# Antibody Fv design against a bacterial HPr domain

The target is a bacterial HPr domain-containing protein, and the sequence used may be just one domain of it. The site is a face of β-strands with mixed acidic and basic side chains, together with an adjoining loop and the edge of a helix.

Target sequence: MIEKEVDITNKVGLHARAASLLVEAAHKFRSRIWIEKDGQVADGKNIMSLLLLAADKGSSIKIRTKGSDAAEAVQTLVRLVKNKFGEE

Starting antibody Fv: VH: EVQLVESGGGLVKPGGSLRLSCAASGFTISDSYMHWVRQTPEKRLEWVATISDRRGRTYFPDSVKGRFTISRDNAKNSLYLQMNSLRAEDTAVYYCARAYFHEEEGTWVGLDVWGQGTTVTVSS VL: DIVMTQTPLSLSVTPGQPASISCKSSQRLVNPNGKNSLNWYLQKPGQSPQLLIYYASNRFSGVPDRFSGSGSGTDFTLKISRVEAEDVGVYYCMQNLGARITFGGGTKVEIK

Structure prediction before any mutation:
Amino acid sequence: MIEKEVDITNKVGLHARAASLLVEAAHKFRSRIWIEKDGQVADGKNIMSLLLLAADKGSSIKIRTKGSDAAEAVQTLVRLVKNKFGEE
Amino acid sequence: EVQLVESGGGLVKPGGSLRLSCAASGFTISDSYMHWVRQTPEKRLEWVATISDRRGRTYFPDSVKGRFTISRDNAKNSLYLQMNSLRAEDTAVYYCARAYFHEEEGTWVGLDVWGQGTTVTVSS
Amino acid sequence: DIVMTQTPLSLSVTPGQPASISCKSSQRLVNPNGKNSLNWYLQKPGQSPQLLIYYASNRFSGVPDRFSGSGSGTDFTLKISRVEAEDVGVYYCMQNLGARITFGGGTKVEIK
């Protein structure tokens, strides 16, 4: 199990578009993927699960990955978050 | 083998301060969510503080926010609760507790290790 | 905060008979993954609390199968199919949906 903690810095946070991009990226990997915010856990491959997390700008999230491609998965998802999902 | 041992309880007057310690063994304290939970004389369990794994984000109920702080010393593998502006209603047995990480669920599911508790009495 | 209400406050049980404890929460305890973030703990006389059940129905390691948890959303139940002398103590439900934990008021179980 690999994990990285990353801050949400895009203006609107993990809203529908950003969550969709995260799910899209997560589906490219075989690994299981979890997103945690303030003790709540979401399935990184399920759009409704991520939206229920309500991770706004300024939130800290933890990305956990488990599987054969776990390292690549966590690196890809962290990069997506750090690049603000291509948003402001 | 995994153990938590609280210390530092005692008698203190209202308005006073007290610092509780919790020594962890058998695991690395910064790898877990750690909690302080108190048990009142009426046998109610009340959560009073949390510190997250790694970054150490802290959380408090409104009843103690601004009066209590939680910290850890990773070199000593120990958790602390600083209690200020103590009130009679803070009288309780104070437990430290560890969150259990369930690998198949990918998250924290309960409090699997508790210390034996340390008694704090706030009285004139 | 989420209020947890337990009933009954106490229960006196003949050995070998079943026991049932109710816990109701003021909000739904379903996490983003569809799991109910509800625990059950037992505090035996003179001891610290011990975890029995997590996610409403999953027995923690080493917990006898006479303990079962059920329920979802806001209504949860702990059942002991046949109460034994070692089951005496106070039972607490707890929610840990996020980082802010709340406990039920406790249910004392005694043997008569």
């Amino acid at each position: 199990m690999i994990e990285k903690e990353v801050d949400i810095t895009n203006k609107v946070g993990l809203h529908a578009r950003a969550a969709s991009l995260l799910v899209e990226a997560a589906h490219k990997f075989r690994s299981r993927i979890w997103i945690e915010k303030d003790g709540q856990v979401a399935d990184g491959k399920n759009i409704m699960s991520l939206l229920l997390l309500a991770a706004d700008k300024g939130s800290s999230i933890k990305i956990r990955t488990k599987g054969s491609d776990a390292a690549e998965a966590v690196q890809t998802l962290v990069r997506l978050v750090k690049n603000k999902f291509g948003e402001e | 083998e995994v153990q938590l041992v609280e210390s530092g309880g005692g008698l203190v007057k209202p308005g006073g301060s007290l610092r509780l310690s919790c020594a962890a063994s058998g695991f690395t304290i910064s790898d877990s969510y750690m909690h302080w939970v108190r048990q009142t004389p009426e046998k109610r369990l009340e959560w009073v503080a949390t510190i997250s794994d790694r970054r150490g984000r802290t959380y408090f109920p409104d009843s103690v926010k601004g009066r209590f702080t939680i910290s850890r010393d990773n070199a000593k593998n120990s958790l602390y609760l600083q209690m200020n502006s103590l009130r009679a209603e803070d009288t309780a047995v104070y437990y430290c507790a560890r969150a259990y990480f369930h690998e198949e669920e990918g998250t924290w599911v309960g409090l699997d290790v508790w210390g034996q508790g340390t008694t704090v009495t706030v009285s004139s | 905060d989420i209020v947890m209400t337990q009933t009954p406050l106490s229960l006196s049980v003949t050995p070998g008979q079943p026991a049932s404890i109710s816990c109701k929460s003021s909000q739904r305890l379903v996490n983003p993954n569809g799991k109910n973030s509800l625990n059950w703990y037992l505090q035996k006389p003179g001891q610290s609390p011990q975890l029995l059940i997590y996610y409403a129905s999953n027995r923690f390691s080493g917990v006898p199968d006479r303990f079962s948890g059920s329920g979802s959303g806001t209504d949860f139940t702990l059942k002991i199919s046949r109460v034994e002398a070692e089951d005496v103590g106070v039972y607490y439900c707890m929610q840990n949906l996020g980082a802010r934990i709340t406990f039920g008021g406790g249910t004392k179980v005694e043997i008569k």

Residues are numbered sequentially along each chain, without an antibody numbering scheme. Every structure and effect on binding here was computed rather than measured, and is at best a reasonable guess. Each round made substitutions in the parent, meaning the best design up to that point.

## The D38 loop and the patch around target M1

Round 1 combined heavy-chain Y59L with light-chain L97Y, and the pair was predicted to diminish binding. Heavy-chain Y59, in CDR-H2, had rested against target D38 and hydrogen-bonded to it, whereas leucine, shorter and without a hydroxyl, made no lasting contact. In CDR-L3, the new tyrosine turned a glancing contact into packing and a hydrogen bond with target Q40. The loss at D38 may have outweighed that gain, though neither substitution was tested alone.

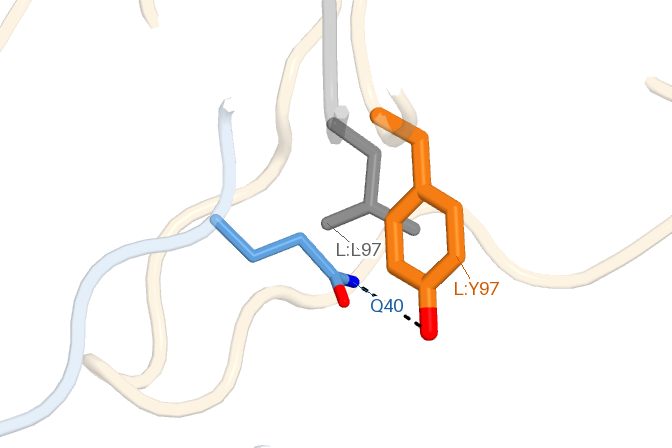
Light-chain L97Y beside target Q40, with the old side chain in gray, the new one in orange and the target in blue. Here and below, any dashes link polar atoms that lie close in one sampled model; the text follows the consensus of the predictions, so the two can differ.

In round 2, heavy-chain F101T came out far behind in the prediction. The phenylalanine, in CDR-H3, had lain against target M1 and R64, and threonine held neither. A broad ring can cover the long side chains of methionine and arginine in a way that a small, branched residue probably cannot. CDR-H2 contacts shifted too, losing salt bridges to target E3 and K62 while gaining one to R64.

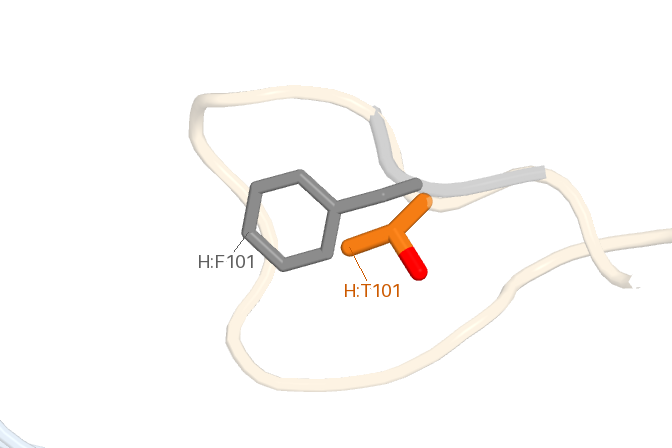
Heavy-chain F101T, with the parent laid onto the new pose and no target residue near enough to be drawn.

Round 3 tried heavy-chain E103R, which was computed to be strongly unfavorable. The glutamate had only grazed target M1, W34 and K66. The variant could not be placed reliably on the target, so its contacts are unknown. One possible cause is repulsion, since the substitution put a positive charge near target R32 and K66, the salt-bridge partners of neighboring heavy-chain E104.

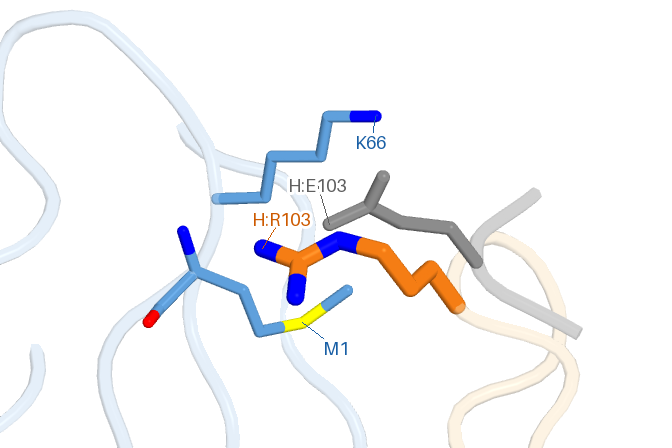
Heavy-chain E103R laid onto the parent's pose, with target M1 and K66.

## The acidic strands and the surface around target V41

Round 4 paired heavy-chain W108R with light-chain N31Q and left predicted binding about level. The tryptophan's hydrogen bond to target E36 gave way to an arginine that lay against G39 and bonded to its backbone. The longer glutamine reached the backbone of target V41, which asparagine had only brushed, but hydrogen bonds to the backbones of target E5 and D43 were lost elsewhere. Gains and losses seem to have canceled, and the starting design remained the parent.

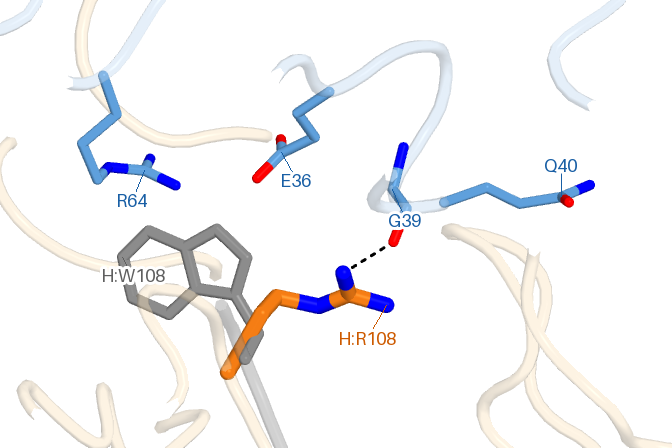
Heavy-chain W108R among target E36, G39, Q40 and R64.

Heavy-chain D53R and R55S, made together in round 5, were predicted to diminish binding. The aspartate had formed a salt bridge with target K62 while sitting close to acidic E3 and E36. Arginine reversed this arrangement, pairing with both glutamates but approaching basic K62 and R64, so one charge conflict replaced another. Meanwhile, serine offered only a hydrogen bond to target K62, where heavy-chain R55 had engaged E5, D7 and S60. Either substitution could have been responsible.

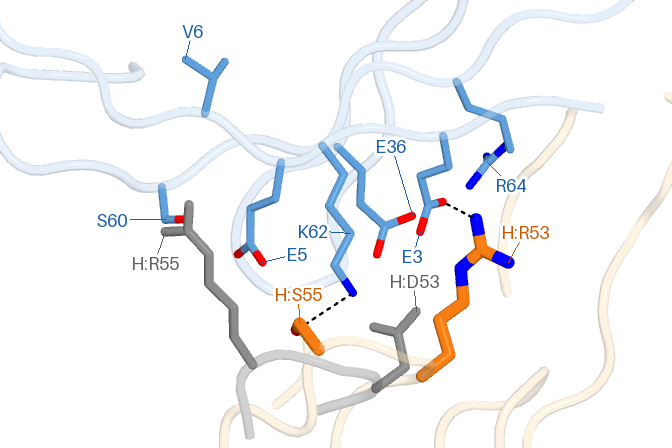
Heavy-chain D53R and R55S, with target residues including E3, E5, E36, K62 and R64.

Round 6 introduced heavy-chain G106D and T107Y, and the variant fell far behind in the prediction. In the parent, the glycine backbone hydrogen-bonded to target R64 and the threonine sat against V41. No trustworthy pose emerged for the variant. This stretch of CDR-H3 may run too close to the target to accept larger side chains, or may need glycine's flexibility.

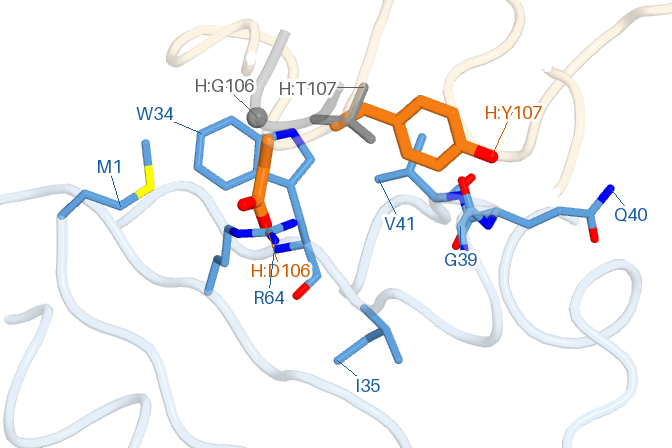
Heavy-chain G106D and T107Y laid onto the parent's pose, with target residues including W34, V41 and R64.

In round 7, heavy-chain R55A alone was computed to be unfavorable. The arginine had made salt bridges with target E5 and D7, packed along E5, and hydrogen-bonded to S60 and the E5 backbone. Alanine scarcely reached the surface, which suggests that this acidic patch calls for a long, positive side chain. CDR-H3 also lost its backbone hydrogen bonds to target R32, W34 and R64, so the effect may have spread across the interface.

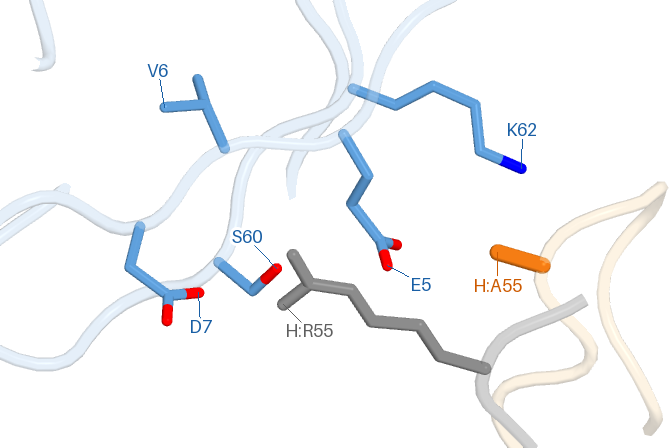
Heavy-chain R55A facing target E5, V6, D7, S60 and K62.

Round 8 combined heavy-chain R57K and W108Y, which together were predicted to boost binding. The arginine had hovered near target E5, D38 and S60, whereas lysine settled into a salt bridge with D38. Tyrosine gave up the tryptophan's hydrogen bond to target E36 and kept only faint contact. The new salt bridge is the more obvious explanation, but the two substitutions were not separated. Both were carried forward into the new parent.

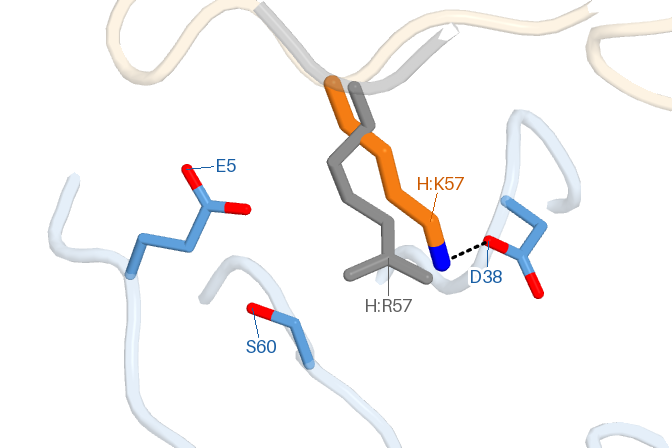
Heavy-chain R57K near target E5, D38 and S60.

Heavy-chain T107D, in round 9, was predicted to diminish binding sharply. Aspartate still lay against target V41, as threonine had, but the hydrogen bond from the heavy-chain G106 backbone to target R64 disappeared. A likely cost was the charge itself, because a carboxylate pressed against valine and near target E36 would shed water with little compensation.

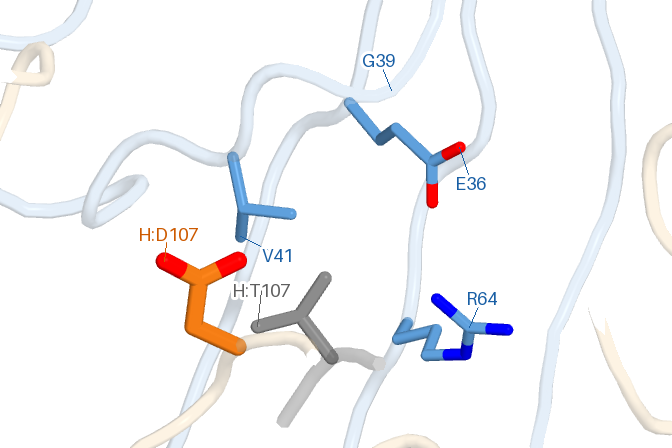
Heavy-chain T107D with target E36, G39, V41 and R64.

Round 10 put heavy-chain D53R together with light-chain G98D and came out far behind in the prediction. In this parent, heavy-chain D53 bridged both target K62 and R64. Arginine again paired with E3 and E36 instead, while remaining close to the positive R64. The light-chain aspartate, like the glycine before it, only skimmed target D38, G39 and Q40, though it brought a negative charge toward D38. Both variants with heavy-chain D53R lost ground, which hints that aspartate suits this mixed patch better without isolating the effect.

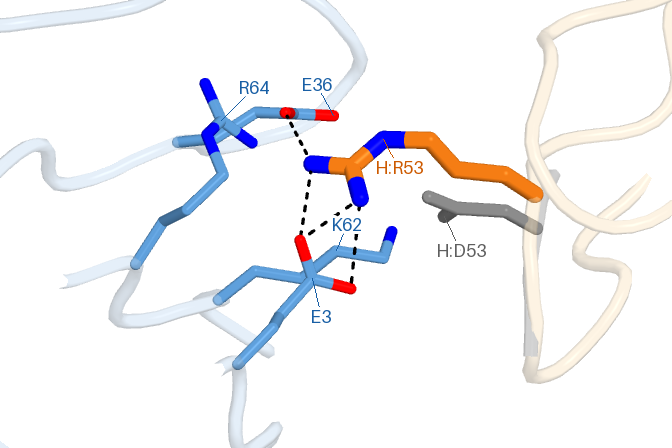
Heavy-chain D53R among target E3, E36, K62 and R64.

Round 11 tested heavy-chain R55H, and it was computed to be unfavorable. Histidine preserved the packing against target E5, but none of the arginine's salt bridges or hydrogen bonds. It is shorter and mostly uncharged at neutral pH. Together with the alanine and serine variants, this points to a need for reach and positive charge at this position.

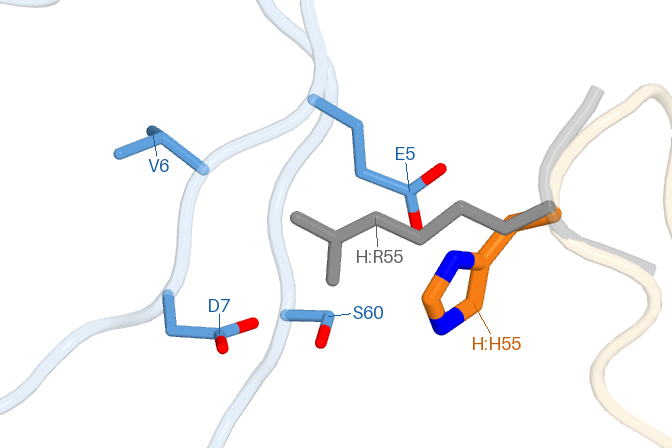
Heavy-chain R55H facing target E5, V6, D7 and S60.

## The surfaces under CDR-H3 and CDR-L1

In round 12, heavy-chain T107S came out ahead in the prediction and became the parent. Serine stayed against target V41 despite having one less methyl group, and heavy-chain Y33 gained a hydrogen bond to the backbone of target G39. A smaller, neutral residue may let the loop settle more comfortably. The bond between heavy-chain G106 and target R64 was lost here too, so that loss alone is unlikely to explain the aspartate result in round 9.

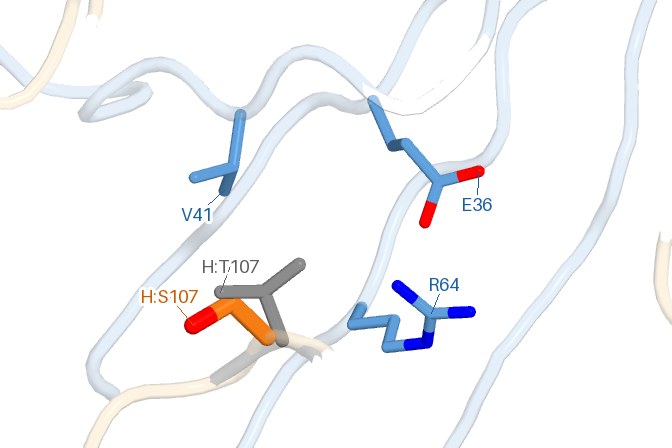
Heavy-chain T107S with target E36, V41 and R64.

Round 13 joined heavy-chain F101Y to light-chain N31Q, a combination predicted to diminish binding. Tyrosine covered target M1 and R64 as phenylalanine had, and glutamine again found the backbone of target V41. Elsewhere, heavy-chain Y33 lost its bond to target G39, and light-chain P32 traded packing on target S49 for L53. These small shifts do not clearly explain the result.

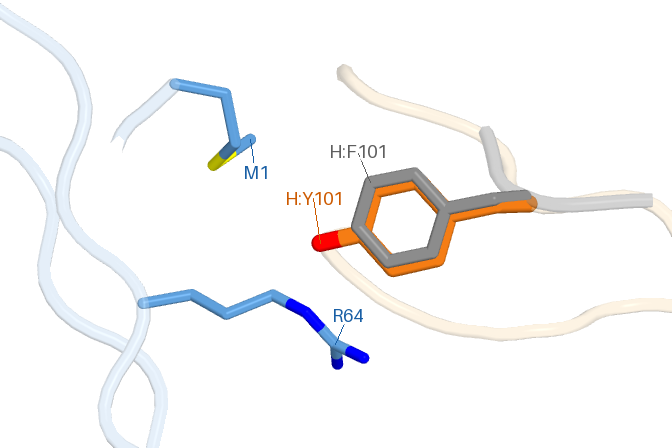
Heavy-chain F101Y against target M1 and R64.

Heavy-chain R54G and F101Y, in round 14, were computed to be unfavorable. Glycine removed the arginine's salt bridge to target E3, while tyrosine once more retained the ring contacts with M1 and R64. The missing salt bridge could have mattered. However, the tyrosine was common to this setback and the previous one, so its added hydroxyl may be poorly accommodated.

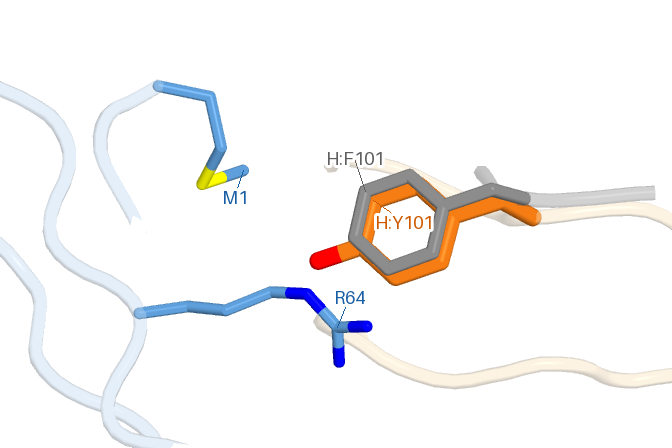
Heavy-chain F101Y in the round 14 variant, with target M1 and R64.

Round 15 paired heavy-chain R54G with light-chain N33I and was predicted to boost binding. The salt bridge to target E3 was again lost. In the parent, light-chain N33 had held only a backbone-to-backbone hydrogen bond with target V41, whereas isoleucine lay across V41, A42 and D43. A branched hydrocarbon plausibly suits the nonpolar valine and alanine, although it was not tested alone. Both substitutions were kept, and the tolerance of glycine here casts more suspicion on the tyrosine in round 14.

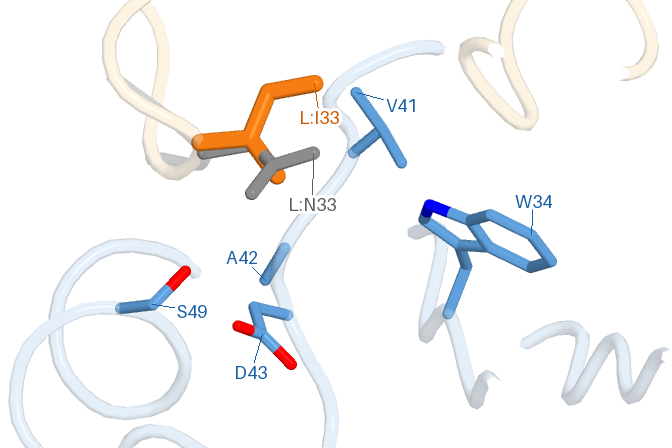
Light-chain N33I with target W34, V41, A42, D43 and S49.

## The whole interface

The best design came from round 15 and carried heavy-chain R54G, R57K, T107S and W108Y, plus light-chain N33I. It came out far ahead of the starting Fv in the prediction, and its interface was modelled with confidence.

Final sequence: VH: EVQLVESGGGLVKPGGSLRLSCAASGFTISDSYMHWVRQTPEKRLEWVATISDGRGKTYFPDSVKGRFTISRDNAKNSLYLQMNSLRAEDTAVYYCARAYFHEEEGSYVGLDVWGQGTTVTVSS VL: DIVMTQTPLSLSVTPGQPASISCKSSQRLVNPIGKNSLNWYLQKPGQSPQLLIYYASNRFSGVPDRFSGSGSGTDFTLKISRVEAEDVGVYYCMQNLGARITFGGGTKVEIK

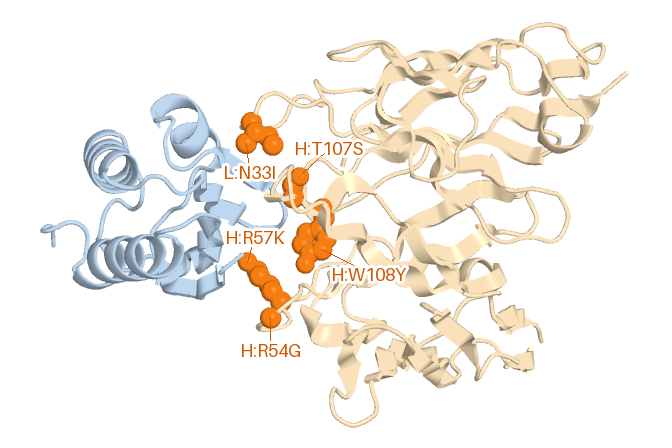
The whole final complex, with the target in pale blue, the binder in pale orange and side chains that differ from the start as orange spheres.

In CDR-H2, the predictions favor charges matched closely to the target. The clearest case is heavy-chain R55, reaching target E5 and D7. Paired substitutions also support heavy-chain D53 against target K62 and R64, and heavy-chain K57 and Y59 around target D38. The salt bridge from heavy-chain R54 appears dispensable.

In CDR-H3, they favor phenylalanine at heavy-chain 101, over target M1 and R64, and a small, neutral serine at heavy-chain 107, against V41. Light-chain P32 and I33 supply nonpolar packing around target V41 and A42. Heavy-chain Y33 and E104 also hold the modelled interface, at target E36 and at R32 and K66 respectively, but like light-chain P32 they were never varied.

The predictions argue against shortening heavy-chain R55, removing the ring of heavy-chain F101, reversing the charge of heavy-chain E103, or placing an acid at heavy-chain 107. Less certainly, since they were tried only in pairs, heavy-chain D53R, Y59L and F101Y are also disfavored, as is added bulk at heavy-chain 106 and 107.